Editing a nanobody against an ArsR family regulator

The target is an ArsR family transcriptional regulator from Maridesulfovibrio sp., or possibly one domain of it: MDYPERVAQHLRITILRFLQEEANYALNEDILLDLTVEYAFDRDSSRLRKELRWLEDQGLVELKDVNGLYIATLTKRGSDVANGKKHDGVKKPEPRL

The starting binder is a 121-residue nanobody: EVQLVESGGGLVQPGGSLRLSCAASGSTPGVYLEAWYRQAPGKGRELVAGIMRKGYTIYADSVKGRFTISRDNAKNTLYLQMNSLRPEDTAVYYCAFLIRSRSGLGVDKYWGQGTLVTVSS

The site combines the target's acidic E21, E22, D34 and E38 with hydrophobic surface from F18, I31, L35 and Y39. The nanobody's CDR2 loop lies against target R17, E21 and the C-terminal tail, while CDR1 and CDR3 meet over target L35. Numbering runs sequentially along each chain and follows no antibody scheme. Every structure and binding outcome here is computed, not measured.

Each step edits the parent sequence, the best design so far. The first, G106→L in CDR3, greatly reduces predicted binding. The glycine only grazes target I31 and D34, and with leucine the nanobody has no reliable placement. The loop may need glycine's small size or flexibility here.

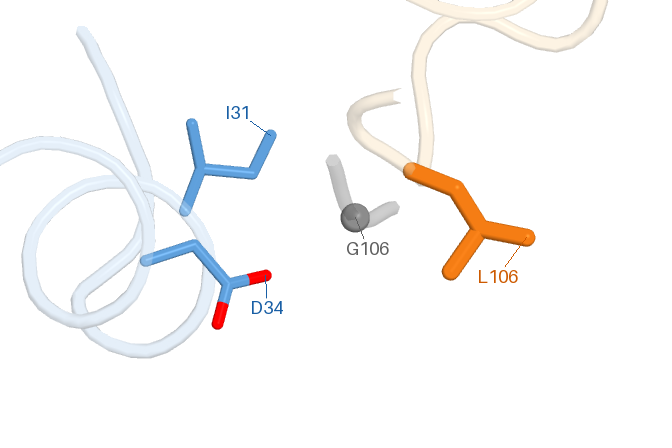
G106→L beside target I31 and D34, with the old side chain in gray, the new in orange and target residues in blue. These views use one predicted model apiece and draw its polar contacts as dashes; the text counts only contacts that most of the models share.

T57→K in CDR2 improves predicted binding and becomes the parent. Threonine rests against target L97, whereas lysine only brushes E94 and L97. Binder I51 and G55 also let go of L97, while binder K54 and Y56 gain hydrogen bonds to the target backbone at Q20 and E94, respectively. The benefit may come from the loop resettling, since the lysine itself does little at the interface.

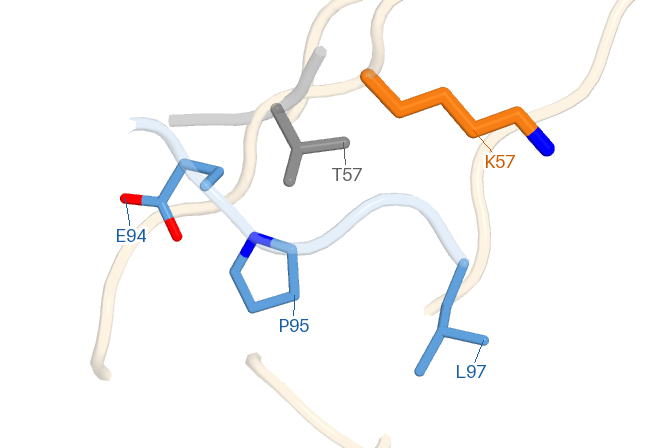
T57→K with target E94, P95 and L97.

Next comes M52→L/Y56→F in CDR2, a much poorer predicted binder. In the parent, M52 lies across target R17, F18 and E21, and Y56 presses on target R17 and E94, hydrogen bonding to the latter's backbone. The variant's position is too uncertain to read. Leucine's branching or the missing hydroxyl could be responsible, and this step cannot separate them.

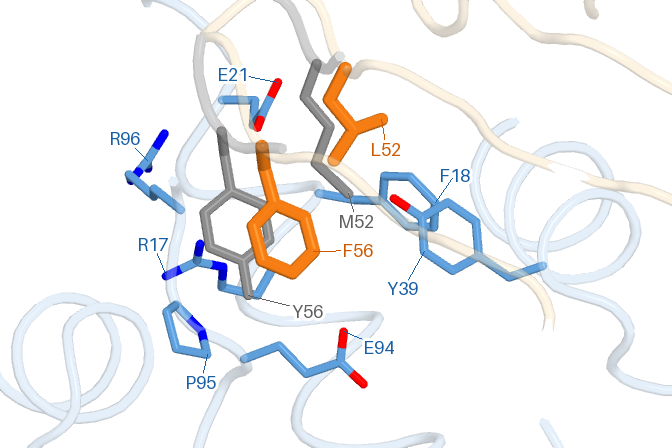
M52→L/Y56→F near target R17, F18, E21 and E94.

With K54→S, also in CDR2, predicted binding is essentially unchanged, and the parent stays. Serine gives up lysine's hydrogen bonds to the backbone of target Q20 and E22, but keeps the main-chain bond to target E21 and adds its own to that residue. One polar arrangement seems to stand in for another.

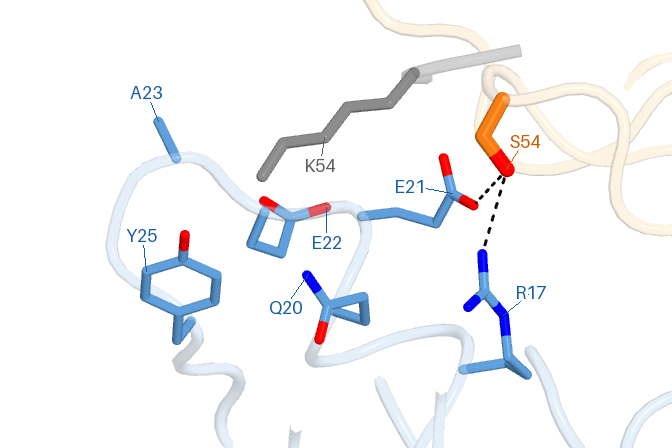
K54→S with target Q20, E21 and E22.

The CDR2 pair K57→R/I58→A is predicted to be very harmful. Arginine settles against target L97, and alanine still touches target Y39, as isoleucine does. Binder Y56 loses its bond to target E94, and CDR3 loses packing on target I31 and L35. Other binder residues close in on Y39, apparently without making up the difference.

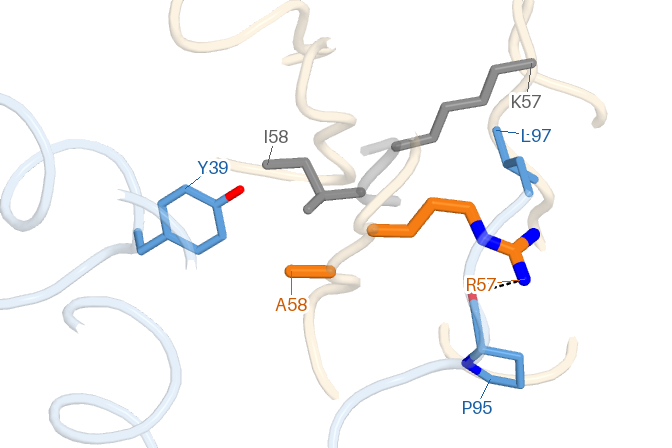
K57→R/I58→A alongside target Y39, P95 and L97.

Y56→I/L105→D, spanning CDR2 and CDR3, gives far lower predicted affinity. It removes the aromatic ring beside target R17 and puts a carboxylate where leucine skims target N28, D30, I31 and L69. Lost packing and repulsion from D30 are both plausible, but no dependable complex emerges to show either.

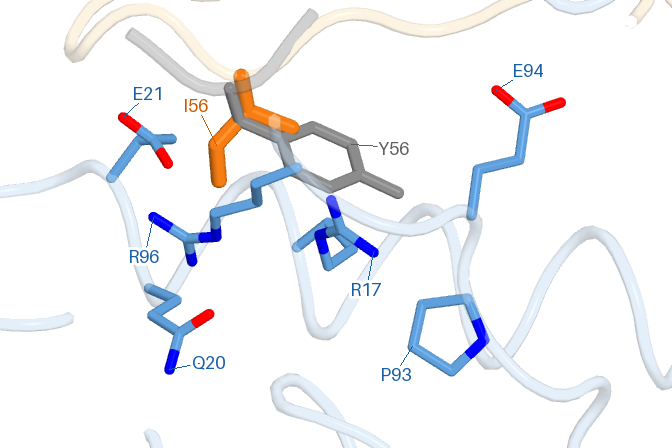
Y56→I near target R17, E21 and E94.

Y32→L/L105→F yields a better predicted binder, and both edits are carried forward. In CDR1, tyrosine contacts target E22, L27, I31 and L35, while the smaller leucine keeps only L35. In CDR3, phenylalanine turns a glancing contact with target L69 into hydrophobic packing. Binder R100 also gains a salt bridge to target E22. Either edit, or both, could account for the improvement.

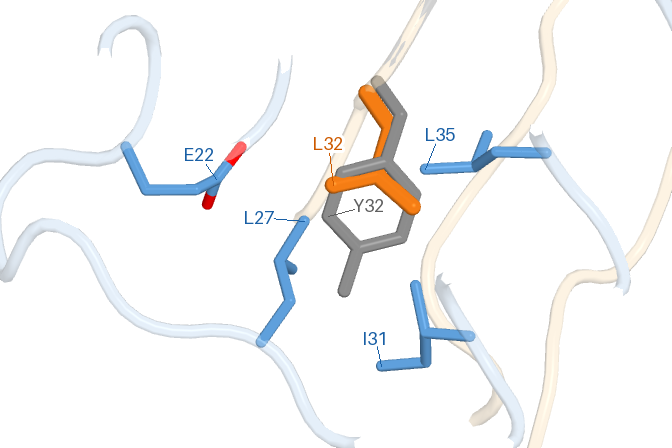
Y32→L among target E22, L27, I31 and L35.

M52→F/I58→D raises predicted affinity and gives the next parent. Phenylalanine covers the same target residues as methionine, R17, F18 and E21, with a broader, stiffer surface. Where isoleucine simply leans on target Y39, aspartate hydrogen bonds to target H10 and Y39 and forms a salt bridge with K91, which may offset the nearby negative charge of target E94.

The nanobody also shifts. Its framework residue Y37 now bonds to the backbone of target E38 and Y39, and its L33 meets Y39. The chemistry of D58 looks well matched to this polar patch, but the gain belongs to the pair of edits.

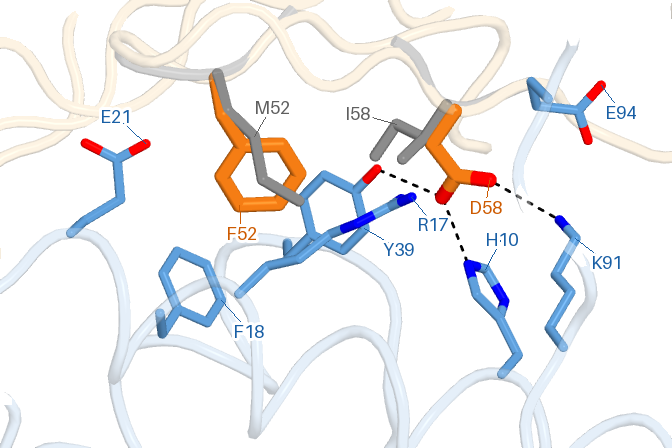
M52→F/I58→D with target H10, F18, Y39 and K91, the old binder laid onto the new pose.

Y56→K/D58→Y is far inferior by the score. In the parent, Y56 now lies against target R17, Q20, A82 and N83, hydrogen bonding to Q20 and N83, and D58 holds its polar network. Neither replacement keeps a lasting contact with the target. The nanobody moves, and its Y37 loses the backbone bonds too.

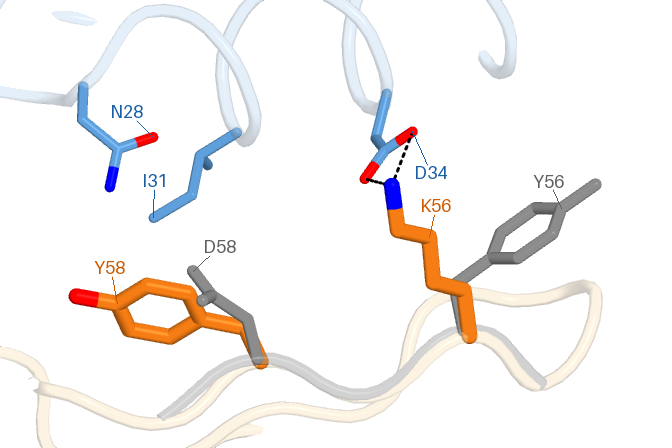
Y56→K/D58→Y with target N28, I31 and D34, the old binder laid onto the new pose.

The single edit K54→L sharply lowers predicted affinity. Lysine lies along target E21 and donates a hydrogen bond to the backbone of target Q20. Leucine's side chain cannot make that bond, and the variant finds no convincing binding mode. Since serine is tolerated in an earlier parent, polarity or shape probably matters more here than positive charge.

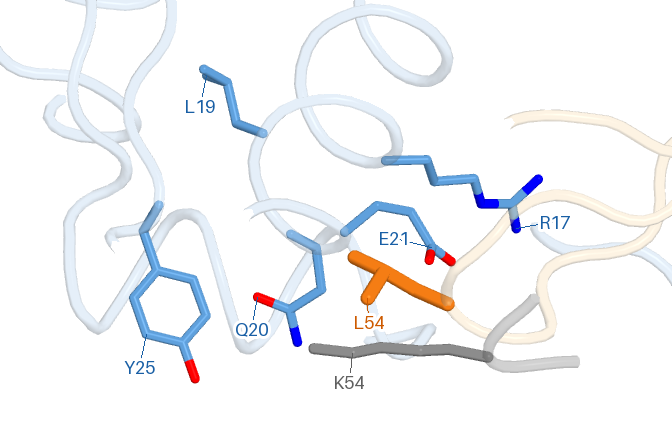
K54→L near target Q20 and E21, the variant laid onto the parent's pose.

Y56→F, this time alone, is predicted to be harmless, though the parent keeps its tyrosine. Phenylalanine loses the hydrogen bonds to target Q20 and N83, yet retains the packing and also reaches target R96. The ring therefore appears to matter more than the hydroxyl. This casts suspicion on M52→L in the earlier pair, although the parent's pose has since changed.

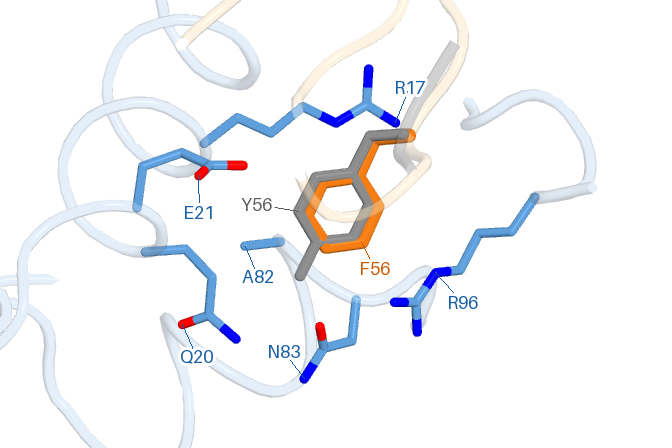
Y56→F among target R17, Q20, A82, N83 and R96.

With K54→L/S103→D, predicted binding is greatly reduced. S103 in CDR3 has no persistent target contact to lose, and the variant cannot be placed with confidence. K54→L does similar damage alone, so the step says little about the aspartate.

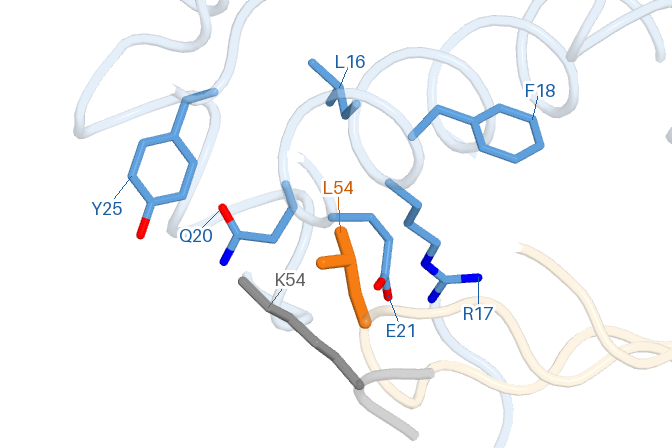
K54→L beside target R17, Q20 and E21, overlaid on the parent's pose.

G50→L/K57→F makes a much poorer predicted binder. Both CDR2 positions go from light contact to packing, leucine against target Y39 and phenylalanine against target R96 and L97. But the pose shifts, binder L33 leaves Y39, and binder Y37 loses its bonds to the target backbone. The added bulk may push the nanobody out of a better fit.

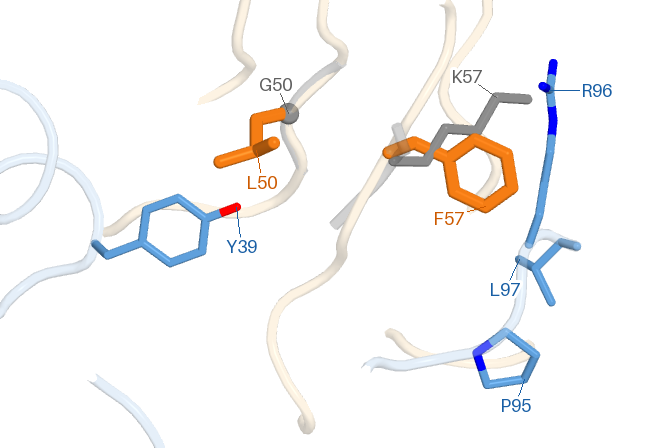
G50→L/K57→F with target Y39, R96 and L97, the old binder laid onto the new pose.

For F52→R/D58→L, predicted affinity is far lower. Arginine gains a salt bridge to target E22 and a bond to the backbone of F18, but gives up the ring's packing on R17 and F18. Leucine touches target Y39 without any of aspartate's polar bonds. The nanobody moves, again losing Y37's backbone bonds, and the new charge pair seems poor compensation.

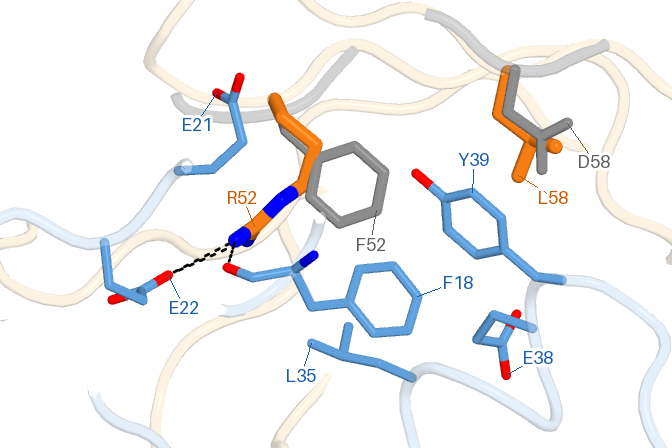
F52→R/D58→L with target F18, E22 and Y39, the old binder laid onto the new pose.

K54→Y/Y59→N, both in CDR2, greatly reduces predicted binding. In the parent, K54 holds target Q20 and E21, while Y59 rests its ring on target E94 and hydrogen bonds through its backbone to target K91. A bulky ring may fit poorly at 54, or the lost ring at 59 may be missed, but the variant has no trustworthy pose from which to judge.

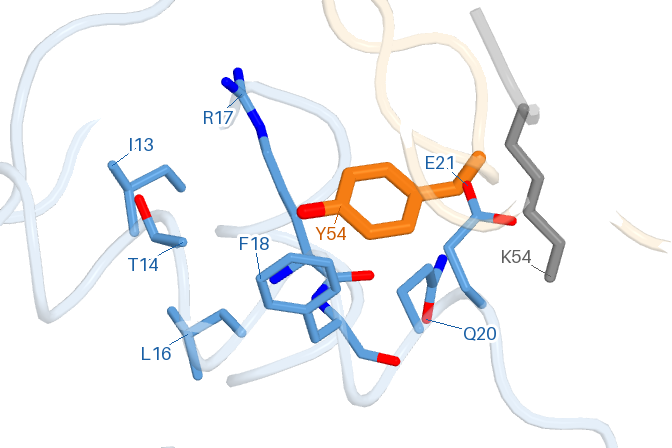
K54→Y near target R17, Q20 and E21, the variant laid onto the parent's pose.

L32→R/K54→N reduces predicted binding. Leucine sits against target F18 and L35, while arginine keeps F18 and trades L35 for a salt bridge with target E22. Asparagine hydrogen bonds to target Q20 but lacks lysine's contacts with E21, and binder Y56 loses its hold on Q20. The cost could lie with either edit.

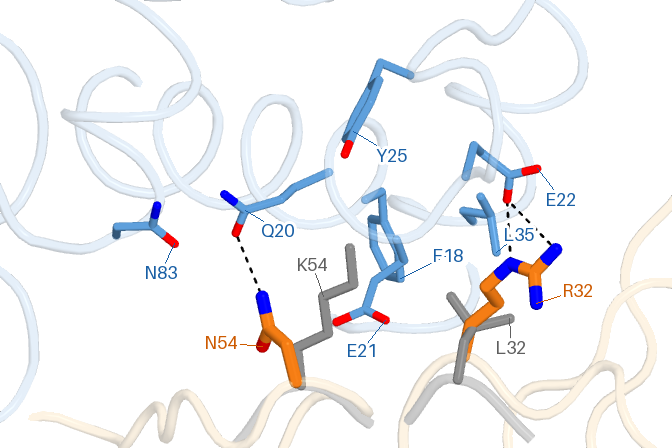
L32→R/K54→N near target F18, Q20, E22 and L35.

L33→F/L98→G is predicted to be strongly harmful. In the parent, L33 in CDR1 rests on target Y39 and L98 in CDR3 on target E38. The larger ring might crowd the interface and the glycine might leave a hollow, but the modelled complex is too uncertain to tell.

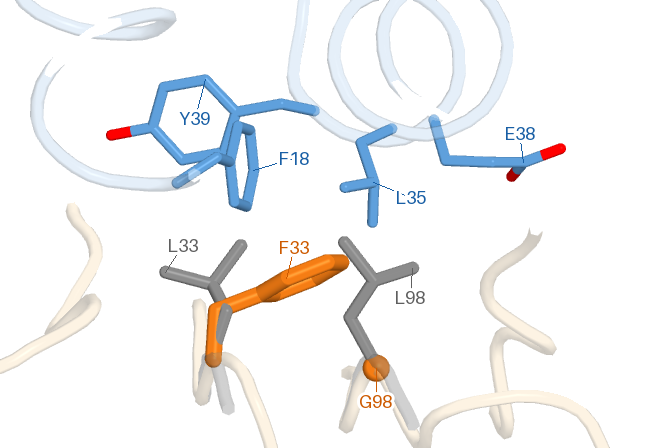
L33→F/L98→G with target F18, L35, E38 and Y39, overlaid on the parent's pose.

With L32→N/Y56→E, predicted affinity is much lower. Asparagine stays against target F18 and hydrogen bonds to target E21, but loses leucine's contact with L35. Glutamate keeps target R17 and forms a salt bridge with R96, while giving up tyrosine's contacts with Q20, A82 and N83. The new polar bonds apparently do not repay the lost packing, though neither edit is tested alone.

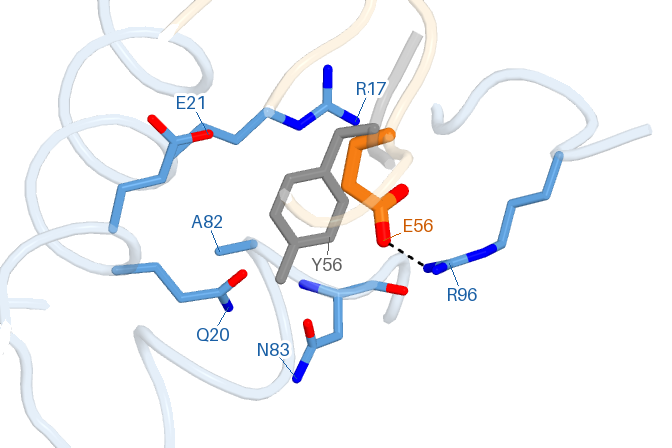
Y56→E among target R17, Q20, A82, N83 and R96.

The best design carries Y32→L/M52→F/T57→K/I58→D/L105→F. It is a far better predicted binder than the start, with a confidently modelled interface, and its sequence is: EVQLVESGGGLVQPGGSLRLSCAASGSTPGVLLEAWYRQAPGKGRELVAGIFRKGYKDYADSVKGRFTISRDNAKNTLYLQMNSLRPEDTAVYYCAFLIRSRSGFGVDKYWGQGTLVTVSS

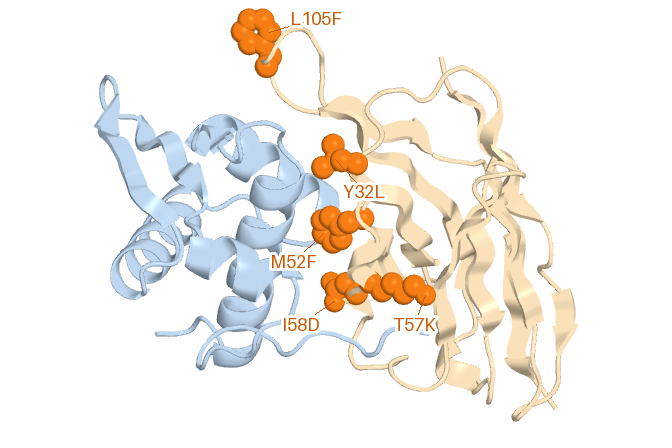
The whole final complex, with the target in pale blue, the binder in pale orange and the side chains that differ from the start as orange spheres.

For this target, the predictions favor a CDR2 that combines aromatic packing with well-placed polar groups. Phenylalanine at 52 covers target R17, F18 and E21, and a ring at 56, either tyrosine or phenylalanine, lies against target R17, Q20, A82 and N83. Position 54 suits a polar residue that keeps hold of target E21, such as lysine or, in an earlier parent, serine. Aspartate at 58 links target H10, Y39 and K91, although its benefit is seen only together with F52.

Around that loop, the favored design has leucine at 32 against target F18 and L35, and binder L33, Y37 and L47 gathered on target Y39, with Y37 bonding to the target backbone. In CDR3, L98 and V107 supply hydrophobic contact, while R100 and K109 pair with target E22 and E38, respectively. Most of these supporting positions are never varied, so their importance is inferred from contacts. Binder K57 and F105 arrive in helpful steps but are not among the main contacts of the final complex.

The predictions argue most directly against leucine at 54 or 106, each very harmful alone. Paired edits also suggest avoiding a nonaromatic residue at 56, the loss of aspartate at 58, a polar residue at 32, leucine or arginine at 52, and added bulk at 50 and 57. Variants that gain a salt bridge while giving up established packing are consistently poorer predicted binders, so a new charge pair looks worthwhile only where that packing survives.